# Minibinder mutations against a Chryseobacterium Arm DNA-binding domain-containing protein

The target was an Arm DNA-binding domain-containing protein from an unclassified Chryseobacterium.

Target sequence: MEINKLNILFVISKSRINKVGLAPLFCRITYQDERKQFAIGLFINPSHWQNTKQKAHPPNEHNKFINSQLSLIKNEINQAFLFLQLQKTDFDTEKIYKQYKGETQNEDKDINGCIQLP

Starting binder: QSLAELLREALESGSKEAWRRFAERMLPRILKEEEEEEEEEEEGKGKGEGREEELIMMQMALNFMMLEAQENGERERYRLYRRKRLRYAERLQ

Predicted complex (target, then binder):
Amino acid sequence: MEINKLNILFVISKSRINKVGLAPLFCRITYQDERKQFAIGLFINPSHWQNTKQKAHPPNEHNKFINSQLSLIKNEINQAFLFLQLQKTDFDTEKIYKQYKGETQNEDKDINGCIQLP
Amino acid sequence: QSLAELLREALESGSKEAWRRFAERMLPRILKEEEEEEEEEEEGKGKGEGREEELIMMQMALNFMMLEAQENGERERYRLYRRKRLRYAERLQ
Repeated sequence: MEINKLNILFVISKSRINKVGLAPLFCRITYQDERKQFAIGLFINPSHWQNTKQKAHPPNEHNKFINSQLSLIKNEINQAFLFLQLQKTDFDTEKIYKQYKGETQNEDKDINGCIQLP
Repeated sequence: QSLAELLREALESGSKEAWRRFAERMLPRILKEEEEEEEEEEEGKGKGEGREEELIMMQMALNFMMLEAQENGERERYRLYRRKRLRYAERLQ
């Protein structure tokens, strides 16, 4: 059925460019005609964002990292979506987002004492 | 040298050394943030604006630390930093 497709799109916000000239990246998921948009913690020079290709360019080290992160996030959202489909219960975009967050945050949450300088 | 200047230098140069200096300055703030965030009733206004900028800088520092962890094959550190980044991103929206 046409409404069982998950669409994942990355969007920058030029209206929220910070003091150092970087725009935040958001992830927008669309499922069953509902949209959910959320911050993903990535910031990009707005002139480096190729919206039609959904990629950062030129492929400098920072932009390569951004592209790797976007691929990872997309995969993780798809995994959350698959998990929810297997539950055979109704869900919406908010539930997909919460599942994605829960899978990322349900690992050990209290490791701040283990952070060391490189 | 201020955090804003360190970040600007990292962005302009693109060098790992400049990013590392910025991230090293941010690391104590990231560690303190996790220890004390539930204790204080933060007023929204003045602290809110400085707070927002600090959360943004924490995420940028985490992004660099994730890059280094990835290059060094440090999967557990990478996952830790990724969880922190997501938490801080959620707090800004």

All structures and binding outcomes here were computed, and none was measured in an assay.

## 1. Q59E, R79K

Binder Q59 packed against target F43, and R79 grazed target E107. The candidate bearing both mutations was predicted to fall far short of the starting design, which remained the running best. E59 still met F43, but the binder shifted and lost packing on target T104 and Q105. A negative charge may sit poorly beside the aromatic ring, although neither mutation was tested alone.

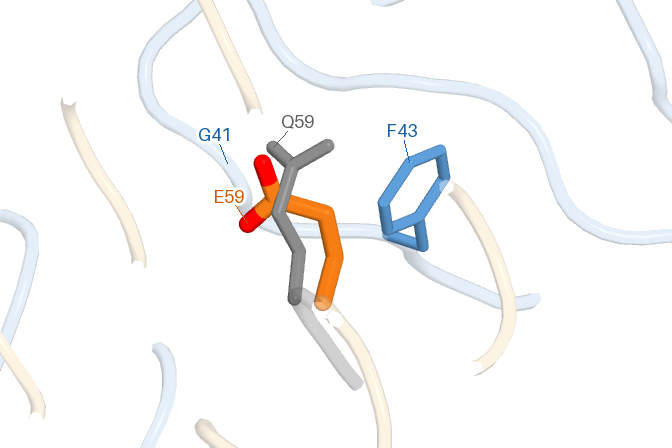
Q59E near target G41 and F43, with the old side chain gray, the new one orange and target residues blue. The close-ups each come from a single predicted structure, whose polar contacts are dashed; only those that persist from model to model count as bonds in the text.

## 2. Q59R, L67F, E71M, E90F

Binder Q59 touched target F43, L67 packed on target E61 and F65, E71 lay near the like-charged E61, and E90 paired with target K101. In predicted binding, this candidate was far inferior to the running best. No reliable pose emerged, so the cause was unclear, though phenylalanine could not have kept the K101 salt bridge.

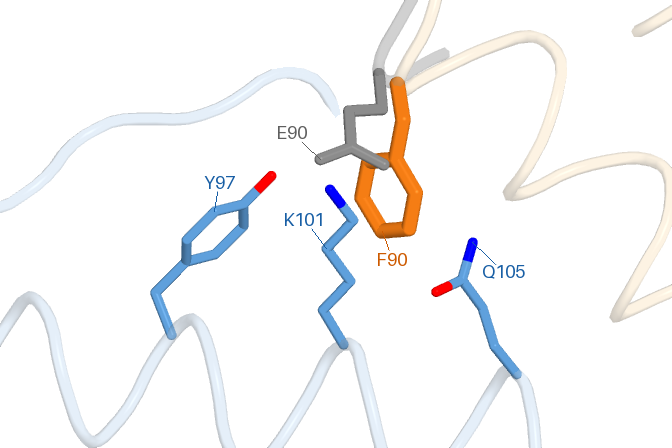
E90F with target Y97, K101 and Q105.

## 3. L7F, E24L, R85L, L86M

Binder L7 packed on target V20, and E24 had no stable contact. R85 touched target G41 and hydrogen-bonded to Q69, while L86 lay against target Y100, K101 and T104. With these mutations, the binder was predicted to bind worse. The pose moved, F7 and L85 only brushed the target, and M86 retained Y100 and K101. Losing the Q69 bond, which leucine cannot form, may have contributed.

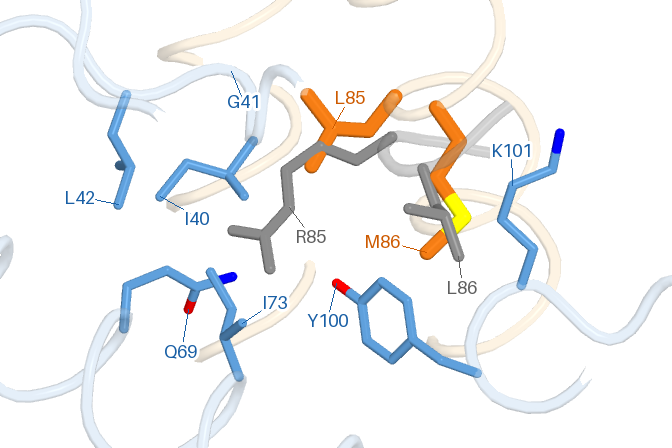
L86M and R85L with target G41, Q69, Y100 and K101.

## 4. E24M, I56A

Binder E24 made no lasting contact, and I56 packed on target F43. These mutations were expected to leave the complex about as strong as before and were not retained. A56 still reached F43, suggesting that this position did not need a large side chain.

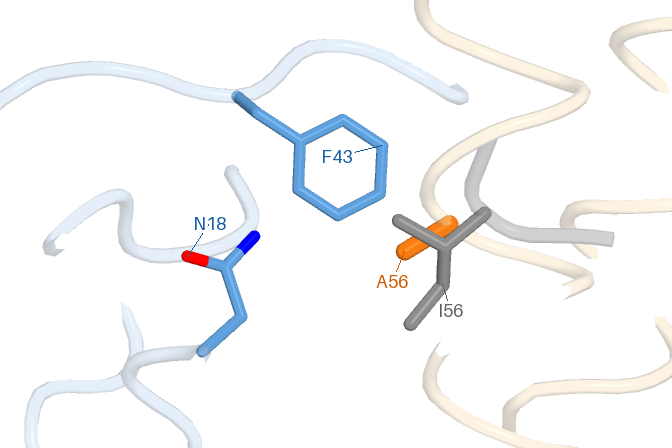
I56A with target N18 and F43.

## 5. Q59L, N63Q, L67N, R85F

Binder Q59 touched target F43, and L67 touched target E61 and F65. N63 hydrogen-bonded to the target G41 backbone and packed on F65, while R85 contacted target G41 and Q69. The candidate was predicted to underperform the running best by a wide margin. Q63 bonded to target H62 instead of G41, and F85 packed on G41 and L42 without bonding to Q69. New packing apparently did not compensate for these polar links.

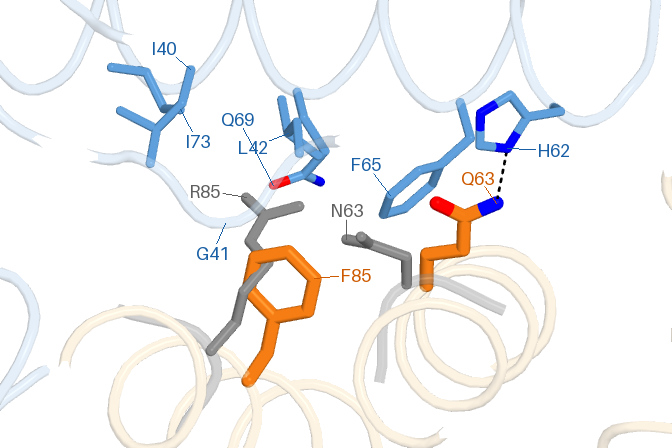
R85F and N63Q with target G41, L42, H62, F65 and Q69.

## 6. N63F, L67Q, Y81F, E90F

Binder N63 bonded to target G41, L67 packed on target E61 and F65, and E90 paired with target K101. Y81 had no stable contact. Modelled binding was far inferior to that of the running best. The complex could not be placed with confidence, possibly because the phenylalanines at 63 and 90 could form neither polar link.

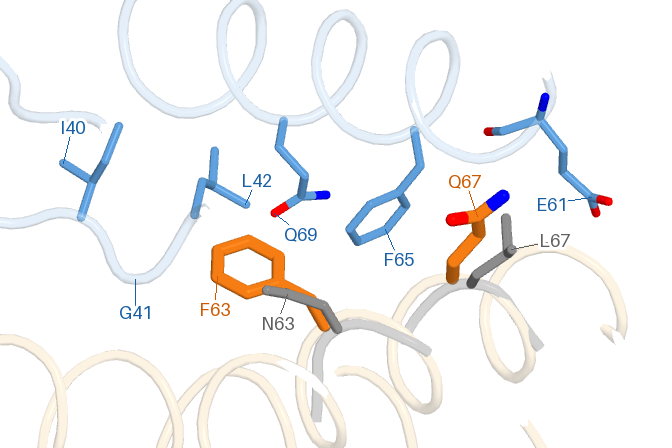
N63F and L67Q, laid onto the earlier design's pose, with target G41, E61 and F65.

## 7. L31F, N63L, L80F, R82K

Binder L31 and L80 lacked steady contacts. N63 bonded to target G41, while R82 packed on target L72 and paired with E76. Once mutated, the binder was predicted to bind far worse, and its pose was unresolved. Leucine approximates asparagine in size but lacks its amide, again pointing tentatively to the G41 bond.

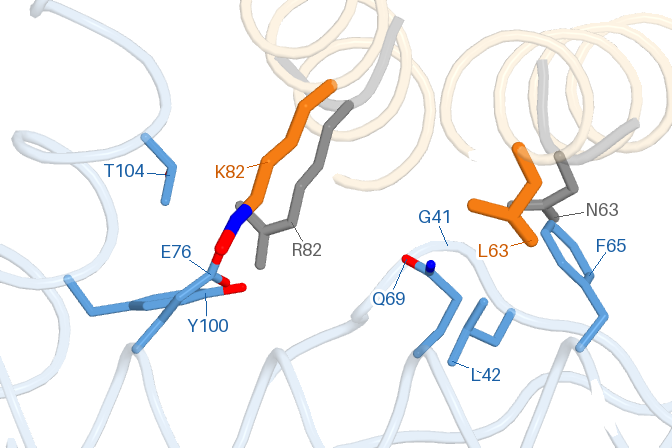
N63L and R82K with target G41, F65 and E76.

## 8. A4E, L67M

Binder A4 had no stable contact, and L67 packed on target E61 and F65. The pair was expected to strengthen the complex, and this candidate became the running best. M67 kept both partners, E4 grazed target K19 and V20, and binder R8 gained packing on V20. Flexible methionine may have fitted F65 better, or E4 may have benefited from the positive K19 nearby; their effects were not separated.

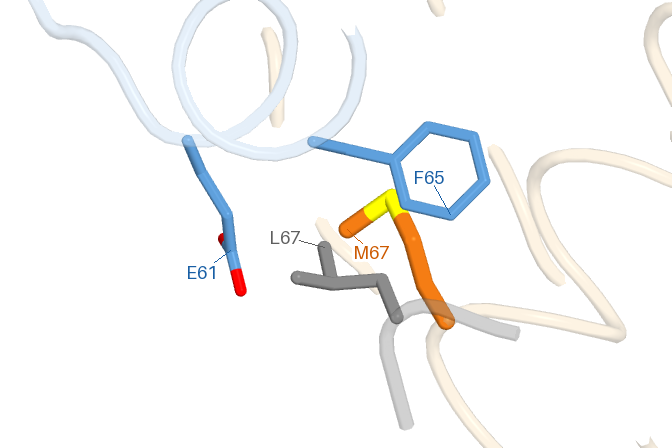
L67M with target E61 and F65.

## 9. E53Y, R75Y, L86Y, Q93S

Binder E53 paired with target K19, R75 had no steady partner, and L86 packed on target K101 and T104. Q93 touched target F38 and hydrogen-bonded to Y97 and the A39 backbone. The candidate was predicted to underperform the running best. Y53 lost the salt bridge, Y75 touched target Q116, and Y86 turned to target I40 and Y100. S93 lost its hold on the target, probably because serine was too short.

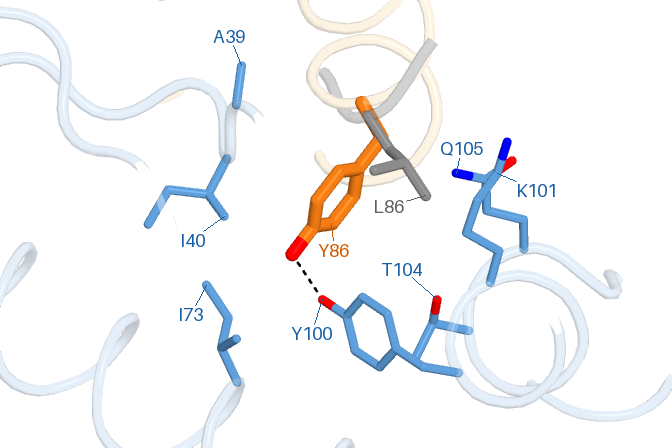
L86Y with target I40, Y100, K101 and T104.

## 10. R8N, E71D, Y78D, R85E

Binder R8 bonded to the target K19 backbone and packed on V20, and E71 lay near target E61. Y78 and R85 both hydrogen-bonded to target Q69. Predicted binding was far inferior to that of the running best. No dependable pose was found, though replacing both Q69 partners with acidic residues was a plausible cause.

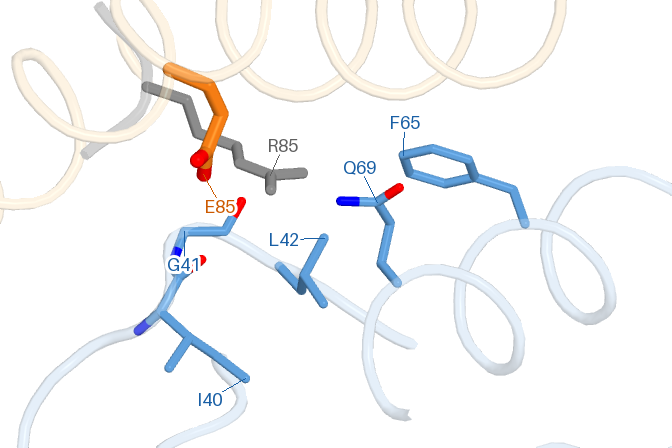
R85E with target G41, F65 and Q69.

## 11. L7E, K16M, R75Q, E90D

Binder L7 packed on target V20, K16 paired with target E61, and E90 paired with target K101. R75 had no stable contact. With these mutations, much weaker binding was predicted. The pose shifted, E7 lost V20, and M16 packed on E61 and target F65. D90 kept the salt bridge but approached target E103. Charge repulsion there and lost hydrophobic packing at V20 may both have counted.

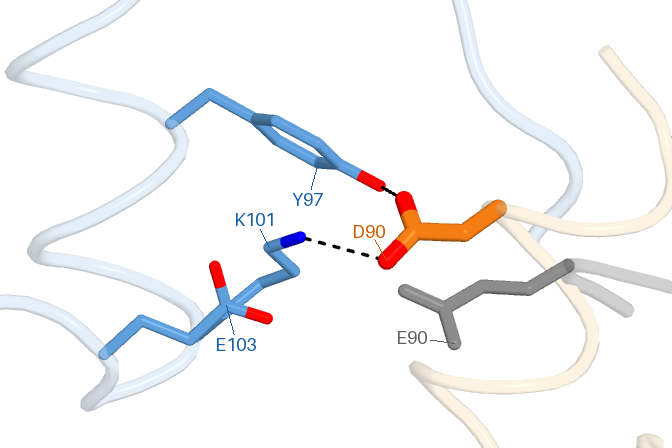
E90D with target Y97, K101 and E103.

## 12. L31A, I56S, L86M, Q93N

Binder L31 had no steady contact, I56 touched target F43, and L86 packed on target K101 and T104. Q93 contacted target F38, A39 and Y97. These mutations were expected to strengthen the complex, and all were carried into a new running best. S56 retained F43, and N93 retained F38 and the A39 backbone bond. M86 spread across target Y100, K101, T104 and Q105. Its flexible chain may have helped, but L86M also appeared in the weaker candidate 3 and was never isolated.

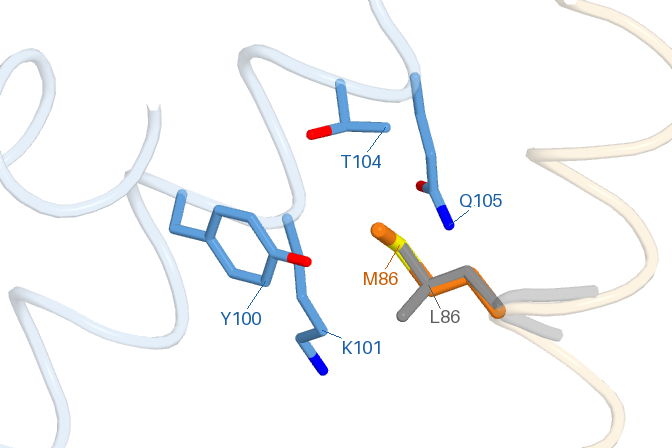
L86M with target Y100, K101, T104 and Q105.

## 13. L11Y, G14A, M67S, E71K

Binder L11 packed on target V20 and L22, and G14 had no stable contact. M67 touched target E61 and F65, with E71 near E61. The candidate was predicted to perform like the running best and was not adopted. Y11 met target L22 and H62, and S67 kept only F65. K71 turned a repulsion into a salt bridge with E61, but binder K16 lost its own, so gains and losses may have cancelled.

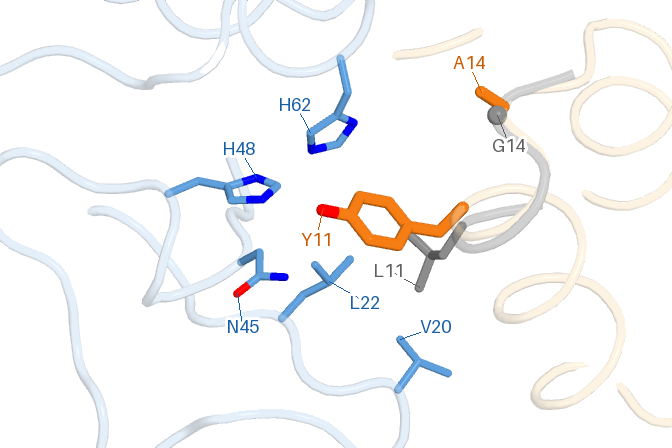
L11Y and G14A with target V20, L22 and H62.

## 14. N63M, E90Y

Binder N63 bonded to the target G41 backbone, and E90 formed a salt bridge with target K101. In modelled binding, the candidate was inferior to the running best. M63 packed on target L42 and F65, while Y90 lay over target Y100, K101 and Q105 and bonded to T104. Binder M86 lost Y100 and K101, suggesting that the tyrosine competed with its neighbour while both original polar links were given up.

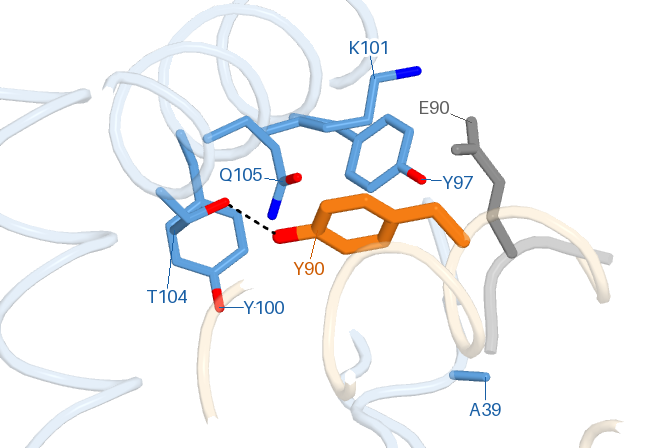
E90Y with target Y100, K101, T104 and Q105.

## 15. R8Y, Q59H, N63M, M86Y

Binder R8 contacted target K19 and V20, Q59 touched target F43, N63 bonded to target G41, and M86 covered the target patch from Y100 to Q105. The mutated binder was predicted to bind worse. Y8 lost contact, H59 kept F43, and M63 packed without the G41 bond. Y86 swung toward target E76, and binder R82 lost its salt bridge there, perhaps displaced by the ring.

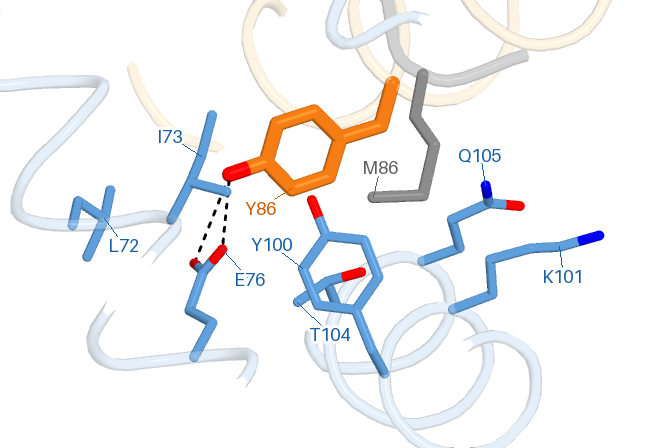
M86Y with target E76, Y100, K101 and T104.

## 16. Q59S, N63Y, R83T, L92Q

Binder Q59 touched target F43, N63 bonded to target G41, R83 paired with target E107, and the L92 backbone bonded to target R16. These mutations were expected to weaken the complex greatly. Q92 kept its bond, but S59 scarcely reached F43 and T83 lost the salt bridge. Y63 packed broadly and bonded to the target H62 backbone, which apparently was no substitute for G41.

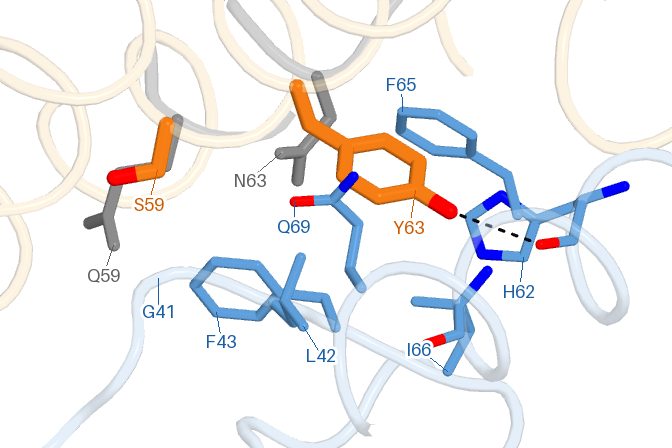
N63Y and Q59S with target G41, F43, H62 and F65.

## 17. E49K, E53D

Binder E49 grazed target K19, and E53 packed against it. The candidate was predicted to match the running best, which stayed unchanged. D53 kept K19, and K49 brushed target I17. A conservative swap and a charge reversal at a marginal contact probably disturbed little.

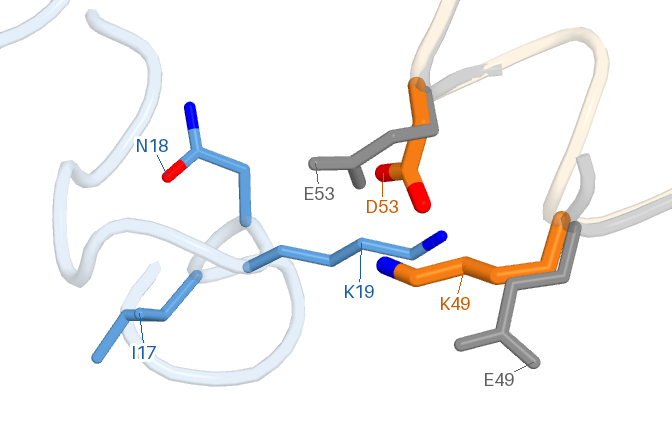
E53D and E49K with target I17, N18 and K19.

## 18. Q59L, N93Q

Binder Q59 packed on target F43, while N93 touched target F38 and bonded to the A39 backbone. Predicted binding was on par with the running best, and the mutations were not kept. L59 packed on target G41 and F43, and Q93 preserved both contacts. Leucine thus seemed acceptable at 59, as did either amide at 93.

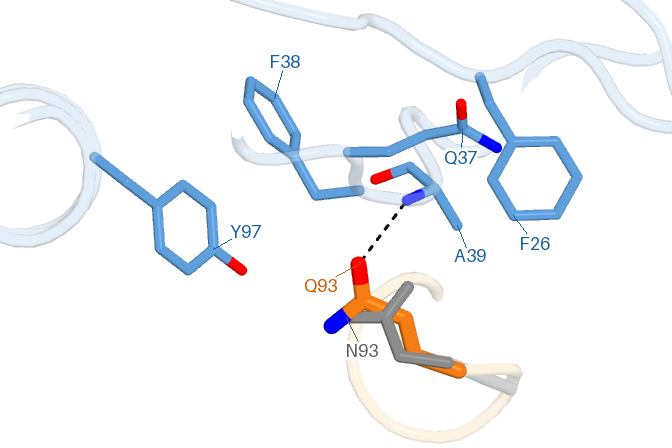
N93Q with target F38, A39 and Y97.

## 19. M60W, N63I, M67L, M86L

Binder M60 packed on target F43, N63 bonded to target G41, M67 touched target E61 and F65, and M86 covered the target Y100 patch. With these mutations, far worse binding was predicted, and no trustworthy pose emerged. Both leucines had been accommodated in the starting design, so the bulky W60 or the loss of the N63 amide seemed likelier causes.

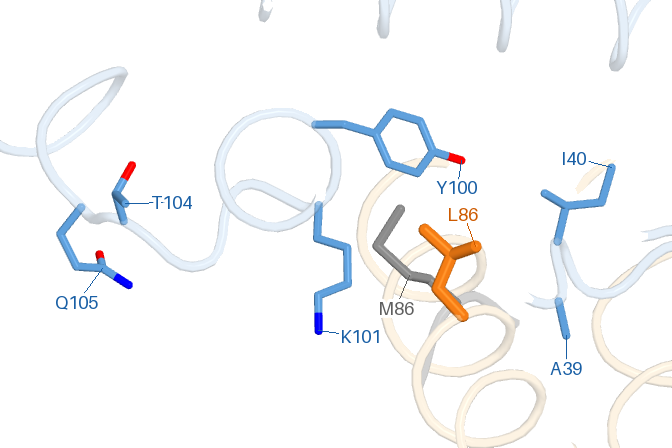
M86L with target Y100, K101, T104 and Q105.

## Final design and target preferences

Candidate 12 was the best overall, with a confidently modelled interface and better predicted binding than the start. It carried A4E, L31A, I56S, L67M, L86M and Q93N.

Final binder: QSLEELLREALESGSKEAWRRFAERMLPRIAKEEEEEEEEEEEGKGKGEGREEELSMMQMALNFMMMEAQENGERERYRLYRRKRMRYAERLN

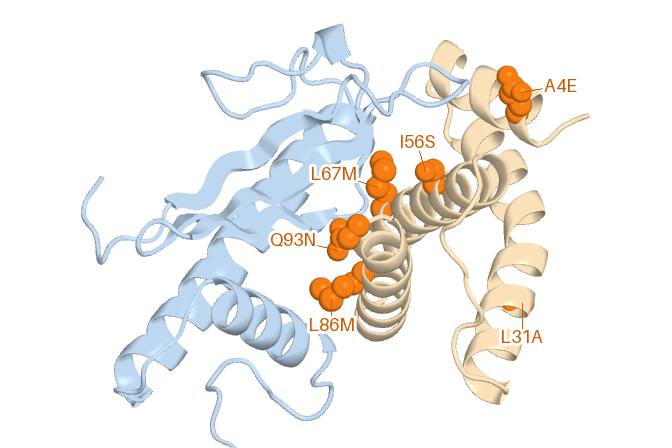
The final complex, with the target pale blue, the binder pale orange and side chains differing from the start shown as orange spheres.

The predictions favored keeping the binder's polar anchors: N63 for the target G41 backbone, R85 and Y78 for target Q69, E90 for target K101, and R82 for target E76. The evidence was broadest for N63, although mutations always came in groups. Every candidate that replaced any of these residues fared worse.

Around the anchors, the predictions favored moderate, mostly nonpolar packing: binder L7 and the chain of R8 on target V20, M60 on target F43, M67 on target F65, and M86 across target Y100, K101, T104 and Q105. Beside target F43, position 59 accepted glutamine or leucine, and position 56 could be small. Position 93 suited an amide able to reach the target A39 backbone.

The predictions argued against charged residues at binder position 59, tyrosine at 86, aromatic rings at 63 or 90, and, more generally, trading a hydrogen-bonding or salt-bridging anchor for extra hydrophobic bulk.